Engineer: The target is a UPF0758 domain-containing protein from unclassified Wolbachia.

Target sequence: MNNNNNKSKDKNEFREEIERIRQSGGGKALLNHEIVAIFLSVVHGKTQAQAIARRLIDKYSGISKIFSQEMDDLKMVEGVTDDTTAIISCVKNLS

Starting minibinder: SDKRELLISVLERLAEEFAEEGLPHVAKMFRLAIDFLKSDDKSDDARRRAEDAIDAEEKEVIKENGSPDSLEAQIFRALKEILRIIIKNH

This is the structural model for those sequences.
Amino acid sequence: MNNNNNKSKDKNEFREEIERIRQSGGGKALLNHEIVAIFLSVVHGKTQAQAIARRLIDKYSGISKIFSQEMDDLKMVEGVTDDTTAIISCVKNLS
Amino acid sequence: SDKRELLISVLERLAEEFAEEGLPHVAKMFRLAIDFLKSDDKSDDARRRAEDAIDAEEKEVIKENGSPDSLEAQIFRALKEILRIIIKNH
Repeated sequence: MNNNNNKSKDKNEFREEIERIRQSGGGKALLNHEIVAIFLSVVHGKTQAQAIARRLIDKYSGISKIFSQEMDDLKMVEGVTDDTTAIISCVKNLS
Repeated sequence: SDKRELLISVLERLAEEFAEEGLPHVAKMFRLAIDFLKSDDKSDDARRRAEDAIDAEEKEVIKENGSPDSLEAQIFRALKEILRIIIKNH
């Protein structure tokens, strides 16, 4: 019976992502996929956010280029959902 | 619009999460962007003021944490790139 873990799932995932960055950030700059993963953590779990972020950076080579993509093109990337594309498309106010 | 409302809700959630994780300057940067998005004033002067406020907060996070290489300053600088895109395009 798993009745307590759902209430903190998103918070635990965000905290774990910050902790991962904290462990890697002993004077190091954040990688572009880490930045994207933080943004995607709003709608994805940590493992999915990191995987999708890596795929997006690998495909589009930059944060600004990711945010300029059309929703149909973004959906071709594994793991990207309607929620993912909605968040990405609103950053640059693109249709 | 639906896109602006969604963006504001995303930024509000992130601001809350950063504040809860002990990253208050990052949280404030997100709130400065939210203030711009909610404002009716979309003039070049309003955009400049929002960006200037974020730049001023960057100086405060570096000062309070003692280094531009501290965790909060690094996260701040990295996420500032996204927030500047938002301010430029809305």

Analyst: All structures and outcomes here are computed by a structural model, so they are plausible but unconfirmed by measurement.

Engineer: What do the binder edits R13K and E17L do?

Analyst: Predicted affinity stays level, so the starting design remains the running best. Lys13 gives up arginine's contact and backbone hydrogen bond with target Val42, while Leu17 rests against target Phe14 as glutamate does.

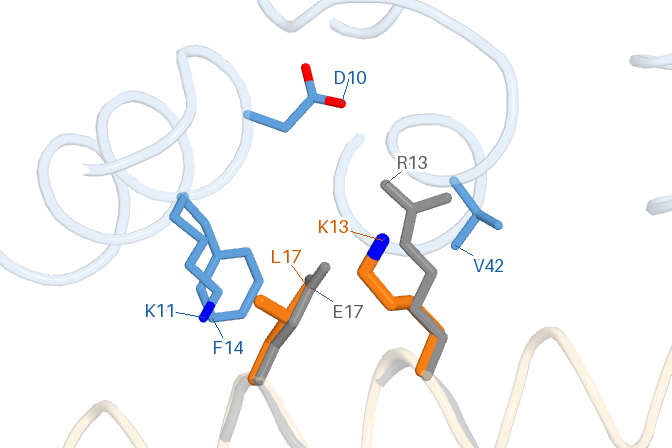
R13K and E17L beside target Asp10, Lys11, Phe14 and Val42, with old side chains gray, new ones orange and target residues blue. Here and below, any dashes link polar atoms that lie close in one sampled model; the description keeps to bonds found in a majority of the models.

Engineer: What about L6Y with I82W?

Analyst: A large predicted loss, and both are dropped. Leu6 lies against target Ala86, and Ile82 sits among target Ile35, Phe39, Ile63 and Phe67, but the variant cannot be placed reliably. Tryptophan may overfill that hydrophobic pocket, though tyrosine could also be responsible.

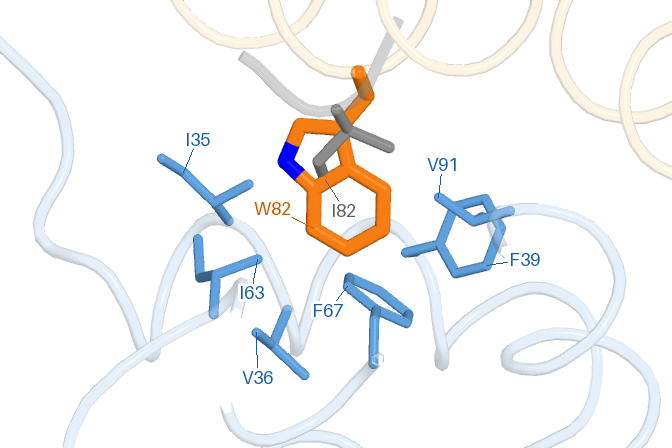
I82W with target Ile35, Phe39, Ile63 and Phe67.

Engineer: And E17L, A56K and E81Q together?

Analyst: The modelled interaction is essentially unchanged, and none is kept. Leu17 reaches target Lys11 as well as Phe14, position 56 stays off the interface, and Gln81 only grazes target Ile35 and Ile63.

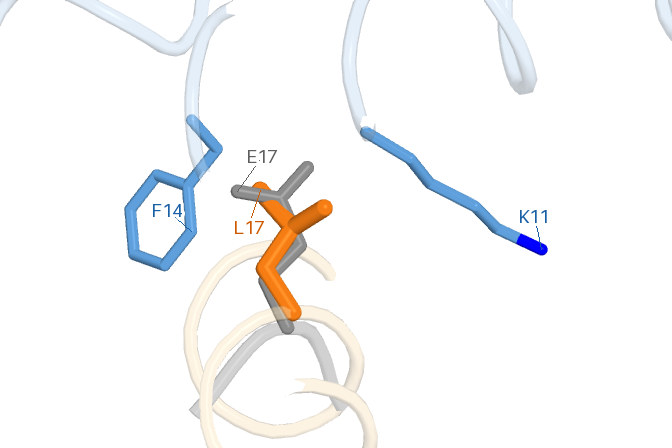
E17L with target Lys11 and Phe14.

Engineer: How do L6F and L71F fare?

Analyst: Predicted affinity increases, making this the running best. In the binder's first helix, Phe6 extends from target Ala86 to Ile87 and Cys90. In the fourth, Phe71 adds target Ile18 to Ile21 and Arg22. The rings probably cover more hydrophobic surface, though their contributions cannot be separated.

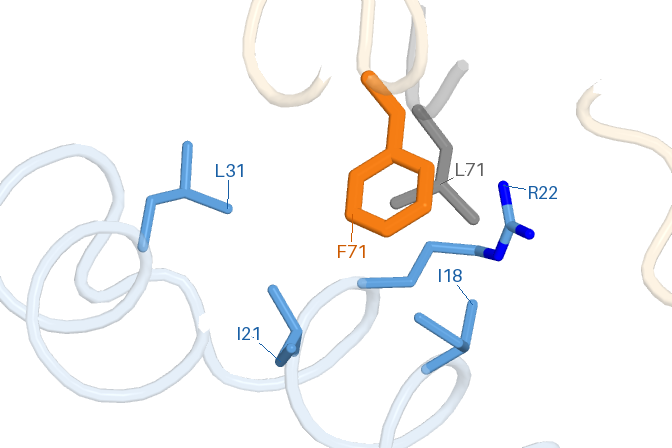
L71F with target Ile18, Ile21 and Arg22.

Engineer: What follows from E17A, L79P and E81D?

Analyst: The modelled interaction gets weaker, so they are discarded. Ala17 still meets target Phe14, Asp81 still skims target Ile63, and Pro79 settles against target Ile35. However, binder Phe18 loses target Ile38. Proline lacks the backbone NH a helix needs, so distortion is a possible cause.

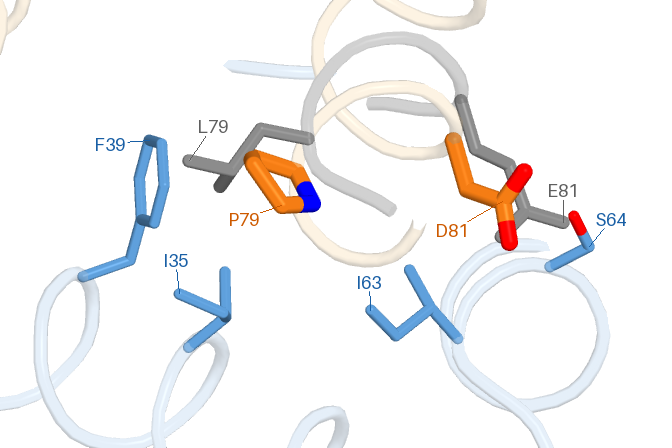
L79P and E81D with target Ile35, Phe39, Ile63 and Ser64.

Engineer: Suppose the edits are E81F and N89S?

Analyst: No real predicted change, and the running best stands. Phe81 makes fuller contact with target Ile63, while Ser89 keeps target Lys92 but loses asparagine's backbone hydrogen bond to target Asn93. The effects may cancel.

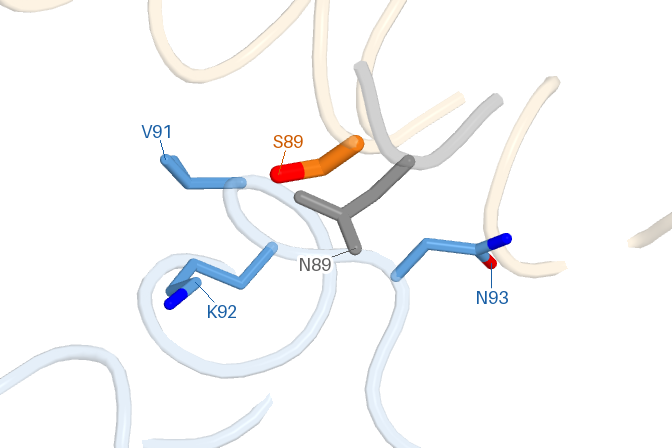
N89S with target Val91, Lys92 and Asn93.

Engineer: What happens with E17M and A78G?

Analyst: This variant is predicted to bind better and becomes the running best. Met17 offers target Phe14 a flexible, nonpolar partner, while Gly78 eases off target Ile35. Elsewhere, binder Leu23 gains target Ile18, and binder Gln74 gains contact and a backbone hydrogen bond with target Leu30. Removing alanine's methyl may let the helix settle differently, but neither edit is isolated.

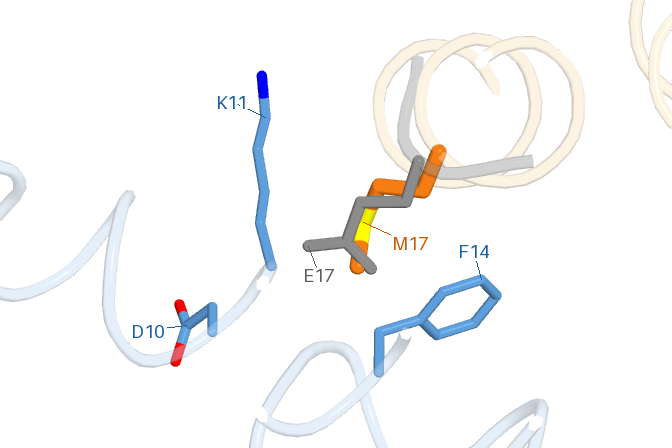
E17M with target Asp10, Lys11 and Phe14.

Engineer: How about F36L, K42R and K80I?

Analyst: Predicted affinity decreases, and they are set aside. None of these positions has a lasting target contact before or after, so any effect is probably indirect. The binder does lose backbone hydrogen bonds from Lys3 to target Leu94 and from Gln74 to target Leu30.

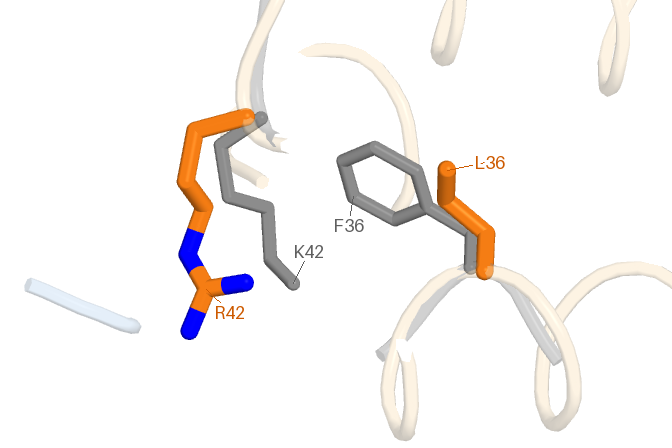
F36L and K42R, with no target residue near enough to draw.

Engineer: And E16I, E21D and I82V?

Analyst: A predicted loss, so the running best holds. Ile16 cannot form glutamate's salt bridge with target Lys11. Asp21 keeps the bridge to target Arg15 but no longer lies against target Phe14, and the smaller Val82 loses target Ile63. Any of these could contribute.

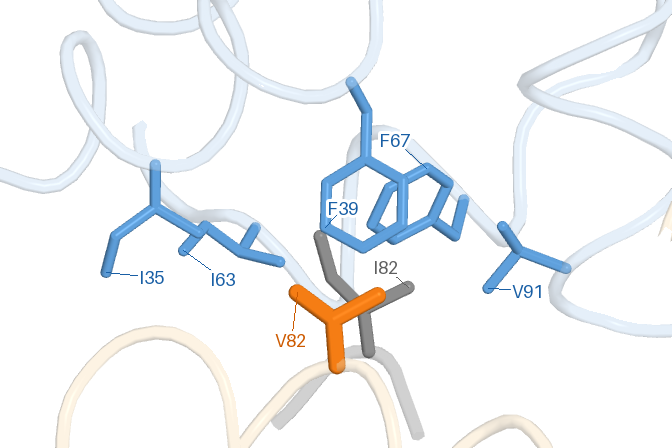
I82V with target Ile35, Phe39, Ile63, Phe67 and Val91.

Engineer: Where do K3A and Q74R lead?

Analyst: To a weaker modelled interaction, and neither is retained. Ala3 loses the hydrogen bond to target Leu94's backbone. Arg74 shifts along a target loop from Ala29 and Leu30 to Gly27 and Lys28, bonding to Lys28's backbone instead of Leu30's.

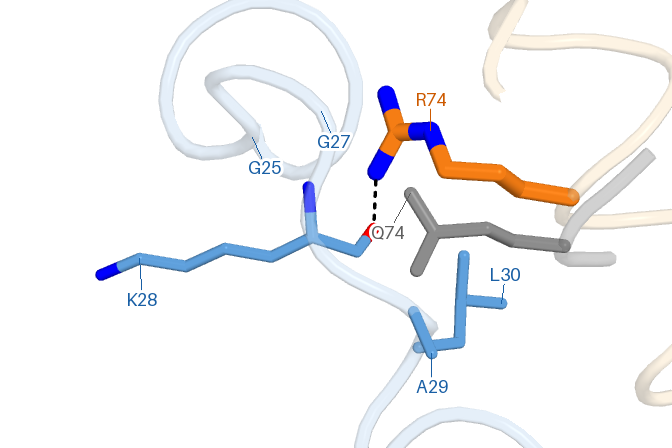
Q74R with target Gly27, Lys28, Ala29 and Leu30.

Engineer: What if K3A comes with I34V?

Analyst: Predicted affinity holds steady, and the running best stays. The bond to target Leu94 disappears again, while position 34 remains away from the target. That suggests Lys3 is dispensable and points to Q74R in the previous variant.

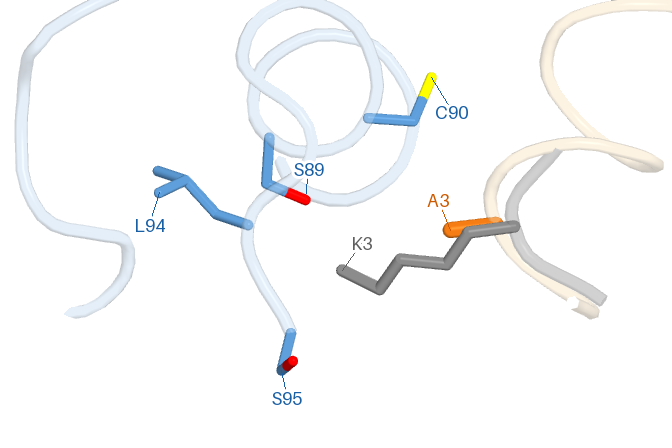
K3A with target Ser89, Cys90, Leu94 and Ser95.

Engineer: What comes of K3G, F71Y and G78N?

Analyst: The variant is predicted to bind much worse and is dropped. Gly3 loses the bond to target Leu94, while Tyr71 keeps the ring's contacts and adds a hydrogen bond to target Ile18's backbone. Asn78 puts a polar group against target Leu30 and Ile35, and binder Gln74 loses Leu30. Crowding there is plausible, but unproven.

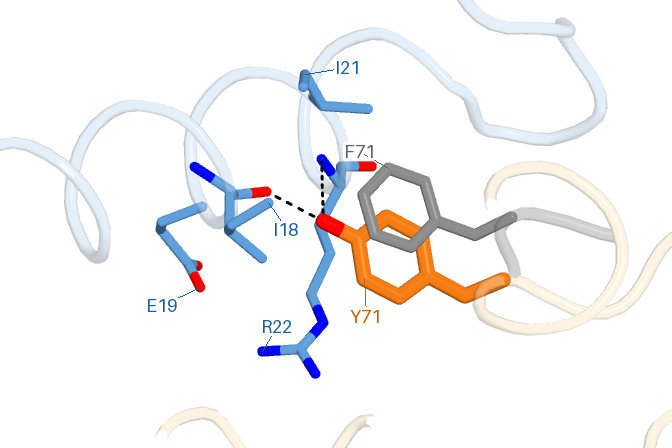
F71Y with target Ile18, Glu19, Ile21 and Arg22.

Engineer: And R13K paired with Q74R?

Analyst: Predicted affinity falls, so neither is adopted. Lys13 lacks the salt bridge that Arg13 makes with target Asp10 in the running best, and only brushes target Val42. Arg74 again trades target Leu30 for Gly27 and Lys28, perhaps because it is too long for glutamine's place.

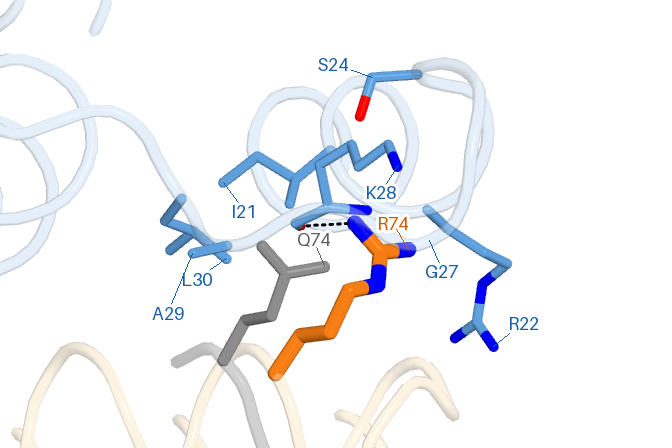
Q74R with target Gly27, Lys28, Ala29 and Leu30.

Engineer: What do V10S, R13K and K42R give?

Analyst: A predicted gain, and a new running best. Ser10 and Lys13 both retain target Val42, the bridge to target Asp10 goes, and Arg42 stays off the interface. Binder Glu20 gains contact with target Lys11, and binder Asn89 bonds to target Lys92's backbone. The edited residues' own contacts do not explain the improvement.

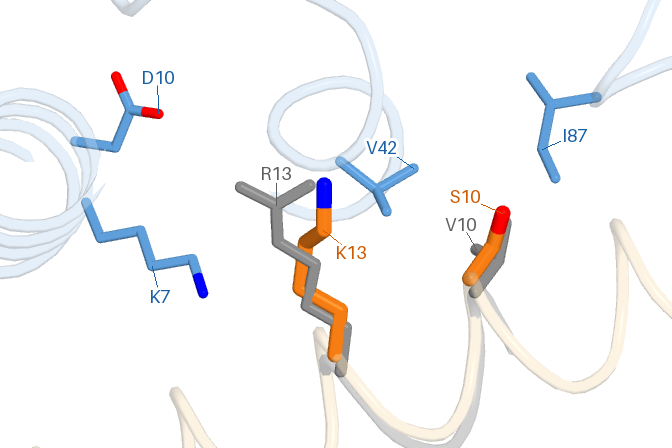
V10S and R13K with target Lys7, Asp10, Val42 and Ile87.

Engineer: How do K3A, L23F and Q74R compare?

Analyst: The modelled interaction gets weaker, and they are left behind. Ala3 loosens the contact with target Cys90, and Phe23 meets target Ile18 as leucine does. Arg74 keeps target Lys28 and Ala29 but again loses Leu30. Binder Glu16 also loses its bridge to target Lys11.

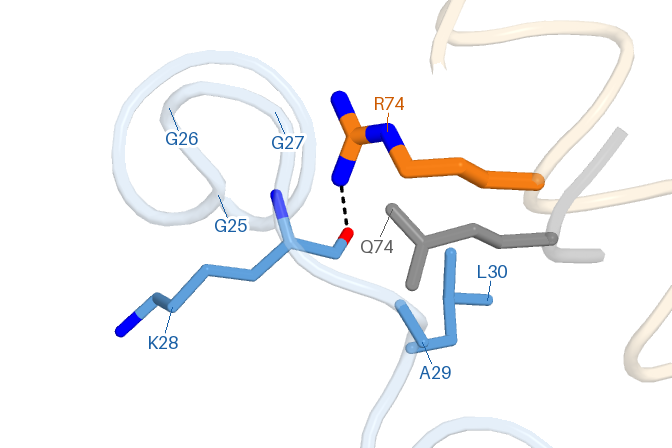
Q74R with target Lys28, Ala29 and Leu30.

Engineer: What about M17L, E20D and F71L?

Analyst: It is predicted to bind about equally well, so nothing is carried forward. Leu17 keeps target Phe14 and adds Lys11, and Asp20 preserves the salt bridge to that lysine. Leu71 retains target Arg22 but loses Ile18, Ile21 and Leu30, so the ring's wider coverage appears nonessential here.

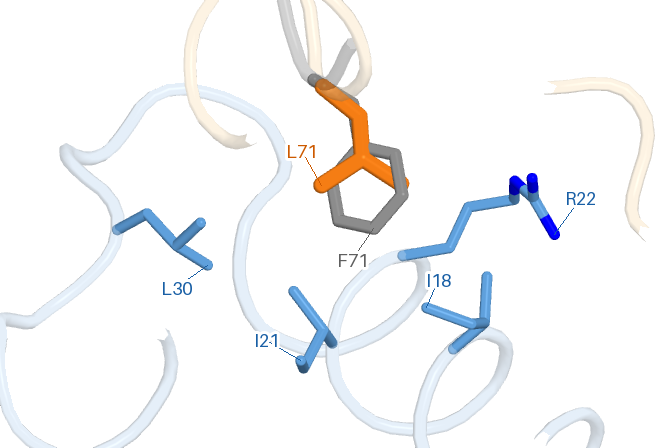
F71L with target Ile18, Ile21, Arg22 and Leu30.

Engineer: Which design comes out best overall?

Analyst: The one carrying L6F, V10S, R13K, E17M, K42R, L71F and A78G. It is predicted to bind far better than the start, with a confidently modelled interface.

Final sequence: SDKREFLISSLEKLAEMFAEEGLPHVAKMFRLAIDFLKSDDRSDDARRRAEDAIDAEEKEVIKENGSPDSFEAQIFRGLKEILRIIIKNH

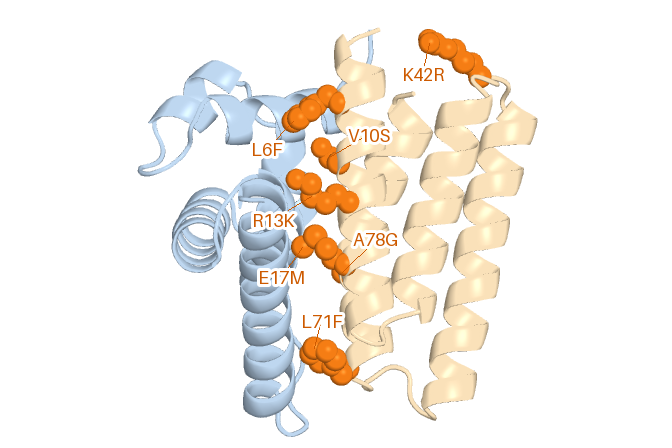
The final complex, with the target pale blue, the binder pale orange and side chains differing from the start as orange spheres.

Engineer: What does this target want from a binder?

Analyst: The predictions favor hydrophobic faces on the binder's first and fourth helices. Phe6 covers target Ala86, Ile87 and Cys90, Leu14 meets target Phe39 and Val42, and Met17 and Phe18 meet target Phe14. Ile75, Leu79, Ile82, Ile85 and Ile86 line the surface formed by target Leu30, Ile35, Ile38, Phe39, Ile63, Phe67 and Val91. Position 71 suits phenylalanine, with leucine apparently tolerated, and position 78 seems best kept tiny.

Among polar residues, they favor acids at binder positions 16, 20 and 21, facing target Lys11 and Arg15, and Gln74 bonded to target Leu30's backbone. Arginine at 74 is the clearest thing to avoid, since every variant carrying it shows a predicted loss. Proline at 79, asparagine at 78, tyrosine at 6 or 71, and tryptophan or valine at 82 also warrant caution, though each appears only alongside other edits.